# A helical minibinder against a bacterial YubB protein

A tryptophan on a loop was the most distinctive residue of the site on the target, a bacterial YubB ferredoxin-like domain-containing protein. All structures and binding outcomes described here were computed rather than measured.

Target sequence: MPNWCLNKLTVEHSDPAMVDRFEQTYNAGKTCNEFIPMPEHIGDEWFDWCVDNWGTKWDIGADIGTDKEERYGLKATRVGNQISCSFDSAWSPPIGLYEKLVELGYNVKASYFEPGMAFCGIYDNGFDNYIEYTNKDMIPVALWNEFDMEHFFSDDEIEA

Starting binder: MSEVDEAIAKFREIRAAEGERAAHKWFMKARMKLMHRFGDSESPEVKRFVREIKALILEAKRR

Predicted structure:
């Protein structure tokens, strides 16, 4: 089992067809593959390819993660030309996907948090503010609150 | 020179040539590739790599 990276993503596009495209593929669990298709004959190179091109081990979307059943909020939420979603990704946020989305004219803002390996960050339209933390004081309050990070720290880690 | 030593050296090289943000981006990918080759995040090689890079990142922030 990989360490899961928690993600919150908002994408926006002025073209309704591009908003439809993201929504449909995200809700089908095939987002990375829609925008950056994995070659059919990749063979043993698949892992390095996914890391280099998607930025994460496996695809992302509504049905990806450790708990697939009865999950509130796992499908994308659409308001106008904006889609908001929360998802898990294997080991790392899919920064490669975000870069491709920006290239295609999406406005992209995402937050990510990997508690097992102790990193977090904010991606904003090509700018990734990556934080390798050793204690809670290094984490911006906005990220702390967004992911309710207190639940991932023991009393000892908070007092260290 | 071990594979971990070579990876740490590469991090320093990228940071010097392209800056902190480029080095962090490389590190995120390199960590996953090492985890894949050595099994998982708990392997001694991966733990050493992560520990040493964290130390370098923290050192840079204190300057």
């Amino acid at each position: 089992m990989p360490n899961w990276c928690l993600n919150k993503l908002t994408v926006e596009h002025s073209d309704p067809a591009m908003v439809d495209r993201f929504e449909q593929t995200y809700n089908a669990g095939k987002t990375c593959n829609e925008f950056i298709p994995m070659p059919e004959h990749i063979g043993d190179e698949w892992f390095d390819w996914c890391v280099d091109n998607w930025g994460t081990k496996w695809d992302i979307g509504a049905d990806i993660g450790t708990d697939k059943e009865e999950r509130y909020g796992l499908k994308a939420t659409r308001v106008g030309n904006q889609i908001s979603c929360s998802f898990d990704s294997a080991w790392s946020p899919p920064i490669g996907l975000y870069e491709k989305l920006v290239e295609l004219g999406y406005n992209v803002k995402a937050s990510y948090f990997e508690p097992g390996m102790a990193f977090c960050g904010i991606y904003d339209n090509g700018f990734d503010n990556y934080i390798e933390y050793t204690n809670k004081d290094m984490i911006p309050v906005a990220l702390w609150n967004e992911f309710d990070m207190e639940h991932f720290f023991s009393d000892d880690e908070i007092e260290a | 020179m071990s594979e971990v030593d070579e990876a740490i050296a590469k991090f320093r090289e990228i940071r010097a040539a392209e800056g902190e943000r480029a080095a962090h981006k490389w590190f995120m990918k390199a960590r996953m590739k090492l985890m894949h080759r050595f099994g998982d995040s708990e392997s001694p090689e991966v733990k050493r790599f992560v520990r040493e890079i964290k130390a370098l990142i923290l050192e840079a922030k204190r300057r």

The 63-residue binder met this tryptophan, target W91, with M32, M35 and H36 of its second helix. Earlier in that helix, R21 lay against target F127, while H24, F27 and M28 gathered around target Y130. Binder R31 and, from the third helix, K54 both formed salt bridges with target E132. Each design was made from the baseline, the best sequence so far, and compared with it.

## R21→G/R31→E/K54→Y

Owing to R21→G/R31→E/K54→Y, the complex was predicted to weaken greatly. No reliable pose emerged. Both positive partners of target E132 had been removed and one replaced by an acid, a plausible source of repulsion.

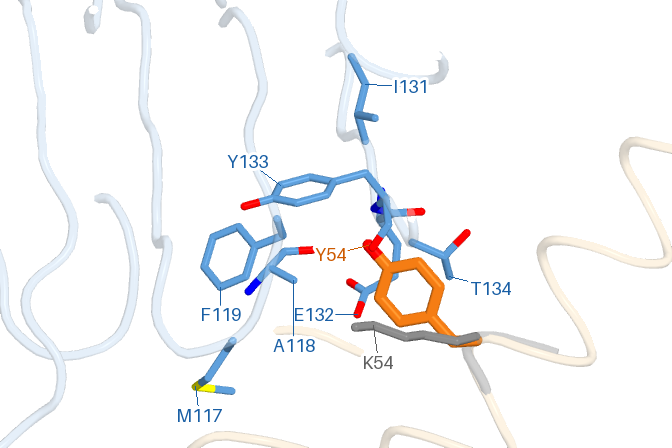
K54→Y laid onto the earlier pose near target M117 and E132, with the old side chain gray, the new orange and target residues blue. Dashes in these pictures mark polar contacts in a single prediction; a bond that most other predictions lack is treated as absent in the text.

## M32→W/R37→K/I57→Q

The M32→W/R37→K/I57→Q form was expected to grip the target far less tightly, and could not be placed with confidence. Binder M32 had fitted among target V51, T56, W91 and S92, where tryptophan may be too bulky. Binder I57 had touched target E132, whereas R37 had no lasting partner.

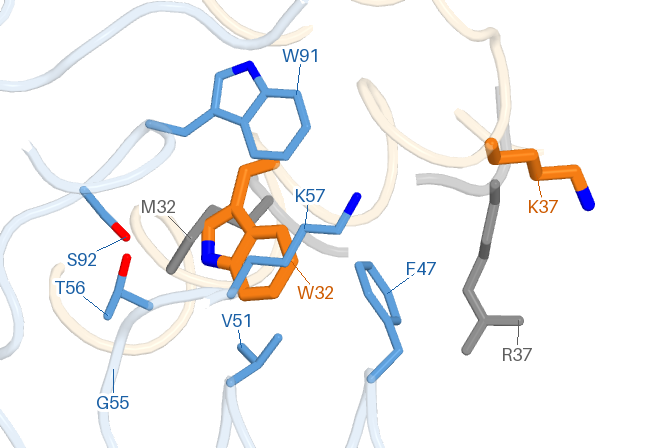
M32→W/R37→K with target V51, T56 and W91.

## M32→T/M35→Y

For the M32→T/M35→Y variant, predicted affinity declined sharply. Both methionines had rested on target W91. A short, branched threonine and a rigid ring may be poor replacements for such flexible chains, although the new pose was too uncertain to confirm this.

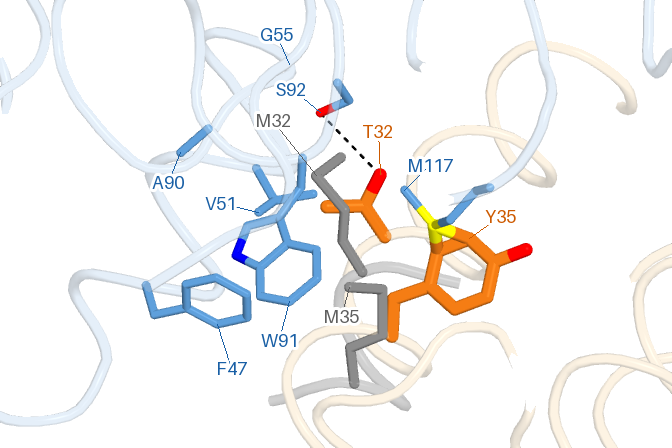
M32→T/M35→Y with target V51, W91 and M117.

## R21→M/I57→V/L58→A

With R21→M/I57→V/L58→A, the modelled complex weakened. Methionine preserved the contact with target F127, but the shortened third-helix residues no longer reached target E132 and M138. New packing by binder M28 and K29 apparently did not compensate.

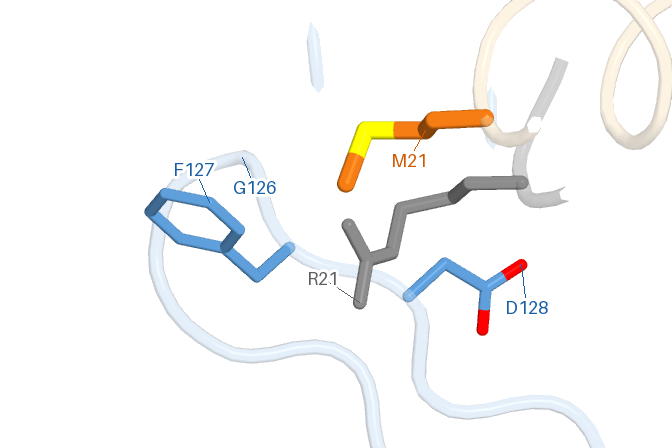
R21→M with target G126, F127 and D128.

## R21→Y/K54→R

The R21→Y/K54→R form was predicted to grip far more tightly and became the baseline. Y21 lay against target F127 and D128 and hydrogen-bonded to the latter's backbone. R54 kept the salt bridge to target E132 and added hydrogen bonds to the target backbone at M117 and A118, as arginine's several donors allow. Either substitution, or both, could explain the gain, which came despite lost contacts with target Y130.

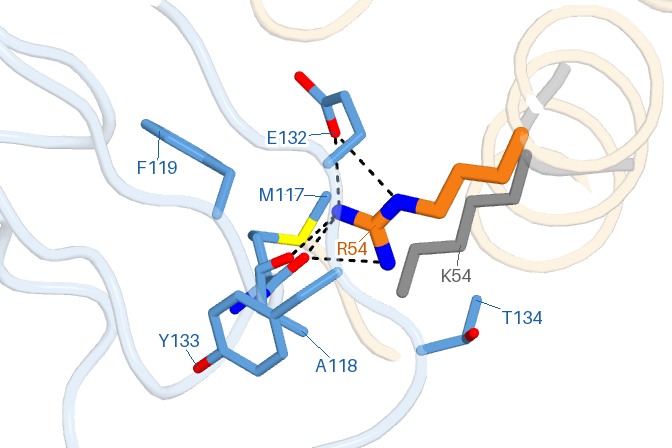
K54→R with target M117, A118 and E132.

## Y21→S/R54→G

For Y21→S/R54→G, computed affinity fell steeply. Neither small residue held on to the target, so their predecessors' backbone hydrogen bonds vanished, along with one salt bridge to target E132. This suggested that reach mattered at one or both positions.

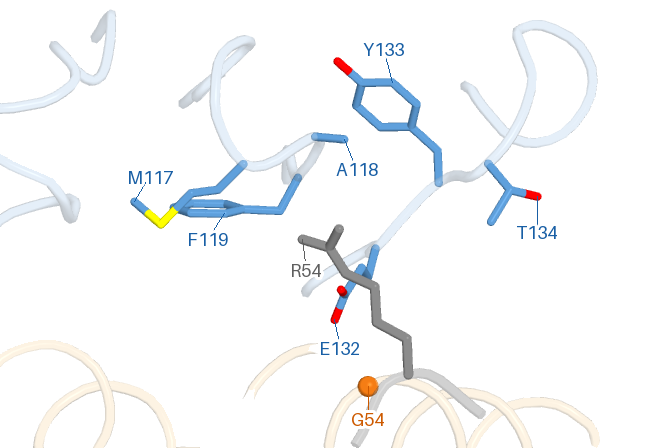
R54→G with target M117, A118 and E132.

## Y21→L/M28→I/K33→N

Owing to Y21→L/M28→I/K33→N, the predicted complex became much weaker. L21 lost target F127 and D128, I28 touched target Y130 instead of P93, and neutral N33 gave up the salt bridge to target D52. Binder K29 took over that pairing, evidently without making up the losses.

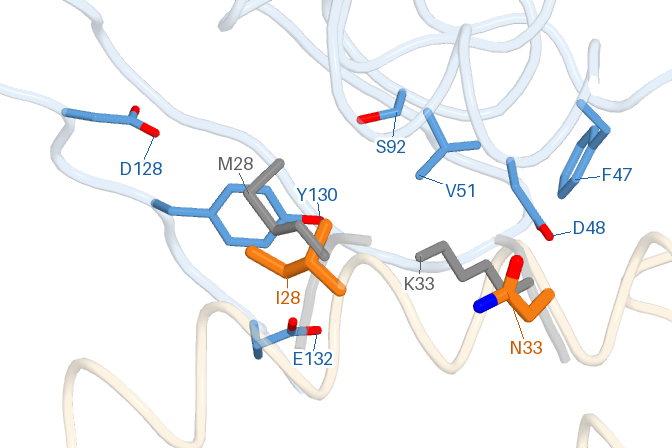
M28→I/K33→N with target F47, D48 and Y130.

## M28→F/M32→L/H36→R

The M28→F/M32→L/H36→R form was computed to hold much less tightly, with no dependable pose. Binder M28 had contacted target P93, while M32 and H36 had shared target W91. Since both methionine replacements were hydrophobic, shape may have mattered, but the new arginine could equally have been responsible.

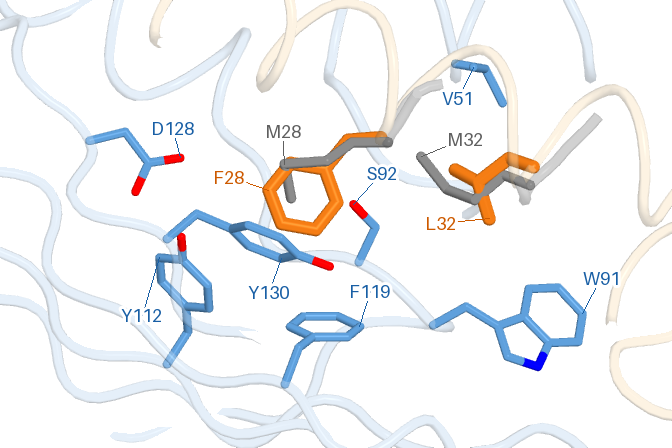
M28→F/M32→L with target V51, W91 and Y130.

## Y21→I/R31→K/S41→E

For the Y21→I/R31→K/S41→E variant, expected affinity declined. I21 made no stable contact, and K31, though still positive, lost target F119 and the salt bridge to E132. These losses seemingly outweighed a new hydrogen bond from E41, in the binder's loop, to target W91.

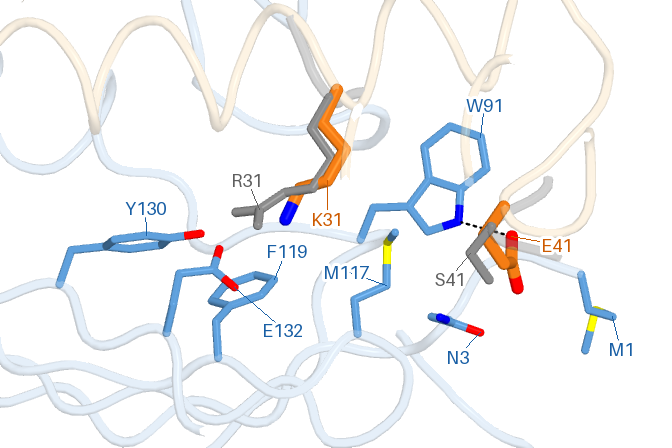
R31→K/S41→E with target W91, M117 and E132.

## E20→I/H24→Y

Following E20→I/H24→Y, the modelled complex weakened greatly and had no trustworthy pose. Binder E20 had only grazed target Y130, whereas H24 had leaned on it and hydrogen-bonded to target E132. The larger tyrosine may have crowded this spot.

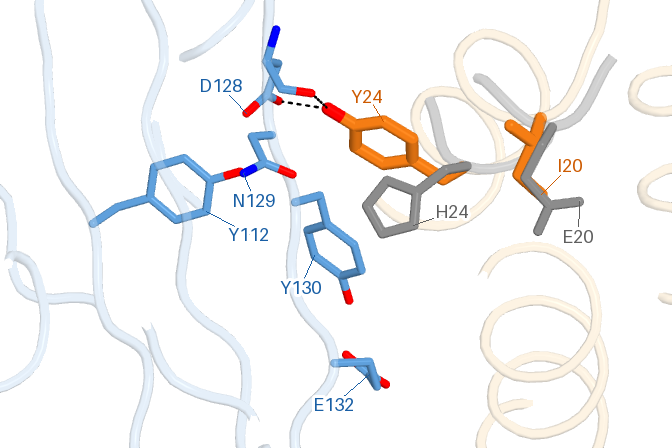
E20→I/H24→Y with target Y130 and E132.

## F27→H/R62→Q

The F27→H/R62→Q form was predicted to grip less tightly. H27 exchanged packing against target E132 for a hydrogen bond, while binder H24 lost its own bond to that acid. Position 62 made no regular contact in either form, so losing the hydrophobic ring was the likelier cause.

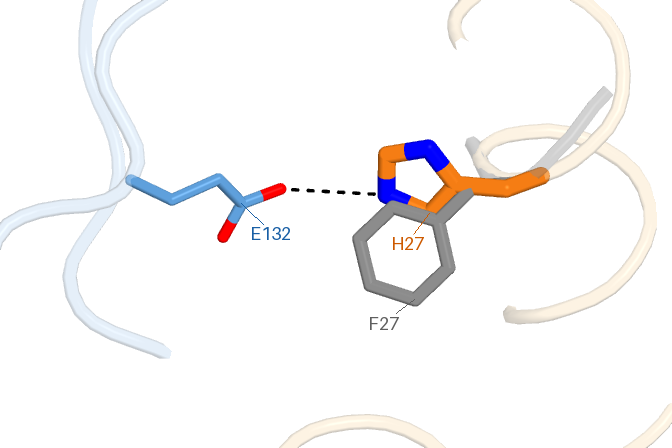
F27→H with target E132.

## Y21→Q/H24→N/M28→Q

For Y21→Q/H24→N/M28→Q, predicted affinity dropped sharply. Q21 kept target F127 but bonded to the backbone of G126 instead of D128, and N24 kept target Y130 but lost E132. Q28 left target P93 for Y130. Placing a polar amide on this largely hydrophobic surface may have been costly, though its effect was not isolated.

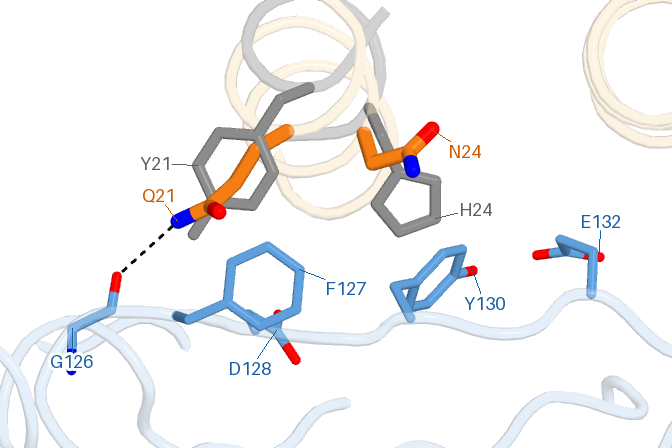
Y21→Q/H24→N with target G126, F127 and Y130.

## Y21→F/S41→N/L58→F

Owing to Y21→F/S41→N/L58→F, the complex was expected to weaken greatly. F21, lacking the hydroxyl, lost the backbone hydrogen bond and only brushed target D128, while N41 lost target N3 and M117. Broader packing by F58 on target E132, T134 and M138 did not rescue the design.

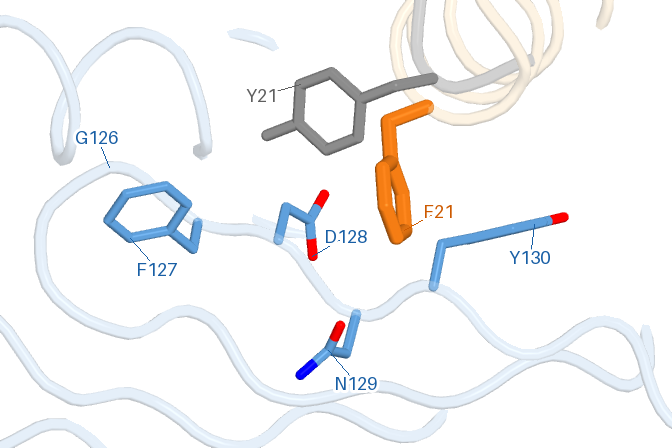
Y21→F with target F127 and D128.

## E3→P/R15→Q/H24→N

The E3→P/R15→Q/H24→N form was computed to grip more tightly, and all three substitutions were carried forward. N24 released target E132 but stayed on Y130, where binder F27 and M28 joined it; M28 also reached target Y112. The smaller residue may have let its neighbours settle, with methionine present at 28 this time. The two first-helix positions had no persistent target partners, so contacts could not explain any contribution from them.

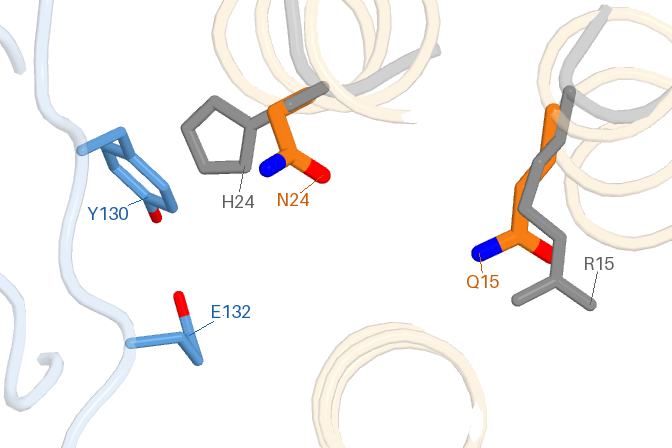
R15→Q/H24→N with target Y130 and E132.

## M28→R/M32→V/R54→L

For the M28→R/M32→V/R54→L variant, modelled affinity declined steeply. R28 gained a salt bridge to target D128 but abandoned P93 and Y112. The shorter V32 touched target F47 but no longer reached T56 or S92, and L54 could make none of arginine's polar bonds.

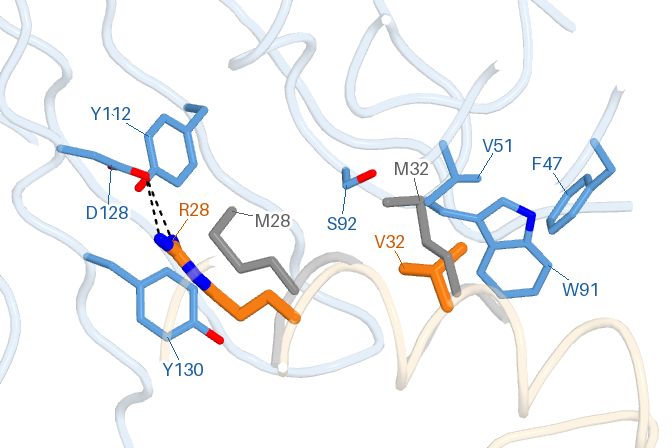
M28→R/M32→V with target W91, D128 and Y130.

## W26→Y/M35→I/H36→E

With W26→Y/M35→I/H36→E, the predicted complex weakened. I35 retained target W91 and M117, whereas E36 kept target F47 but lost W91. Binder Y21 also traded its backbone hydrogen bonds for one to target E99. Position 26 had no consistent target contact, so any effect there was presumably indirect.

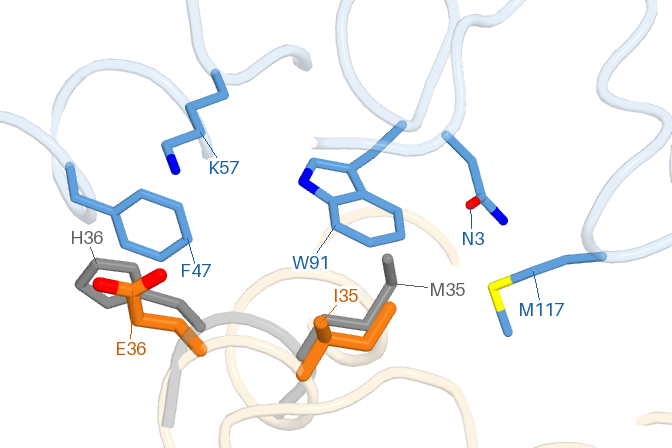
M35→I/H36→E with target F47, W91 and M117.

## Y21→Q/M35→I/H36→E

The Y21→Q/M35→I/H36→E form was expected to grip more tightly and became the baseline. Q21 packed against target F127 and D128 and bonded to the D128 backbone, as tyrosine had, while binder S41 shifted onto target W91. I35 and E36 made the same contacts as in the preceding design, so the different outcome pointed to introducing Q21, retaining W26, or both.

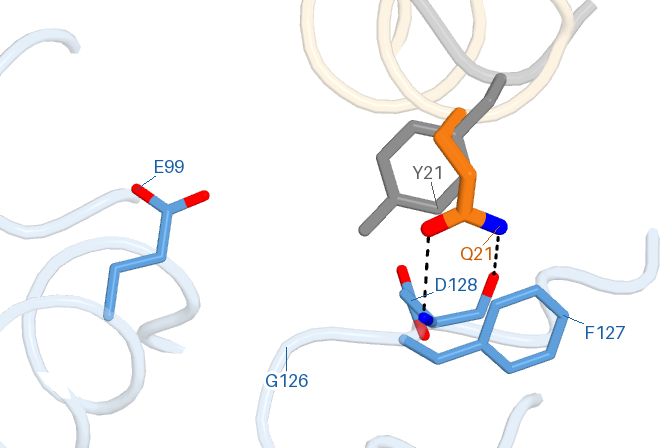
Y21→Q with target G126, F127 and D128.

## The resulting binder

This last design was the best overall and was predicted to bind far more strongly than the start. It carried E3→P/R15→Q/R21→Q/H24→N/M35→I/H36→E/K54→R.

Final sequence: MSPVDEAIAKFREIQAAEGEQAANKWFMKARMKLIERFGDSESPEVKRFVREIRALILEAKRR

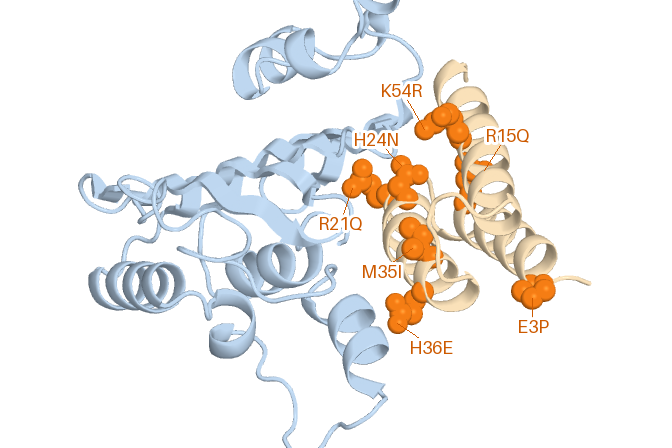
The final complex, with the target pale blue, the binder pale orange and side chains differing from the start as orange spheres.

## What the target wants from a binder

The predictions favored a hydrophobic face on the binder's second helix: F27 against target Y130, M28 across target P93 and Y112, and M32 between target V51 and W91. Methionine or isoleucine at 35 covered target W91 and M117.

Around that face, they favored long polar side chains. Tyrosine or glutamine at 21 bonded to the target's D128 backbone, arginines at 31 and 54 paired with target E132, and K33 paired with target D52. A compact asparagine suited position 24 in the best designs.

The predictions disfavored every design that replaced M28, M32 or R31, removed the positive charge at 54, or put a tiny or purely hydrophobic residue at 21. Because substitutions always came in groups, these are patterns to avoid rather than established effects of single residues.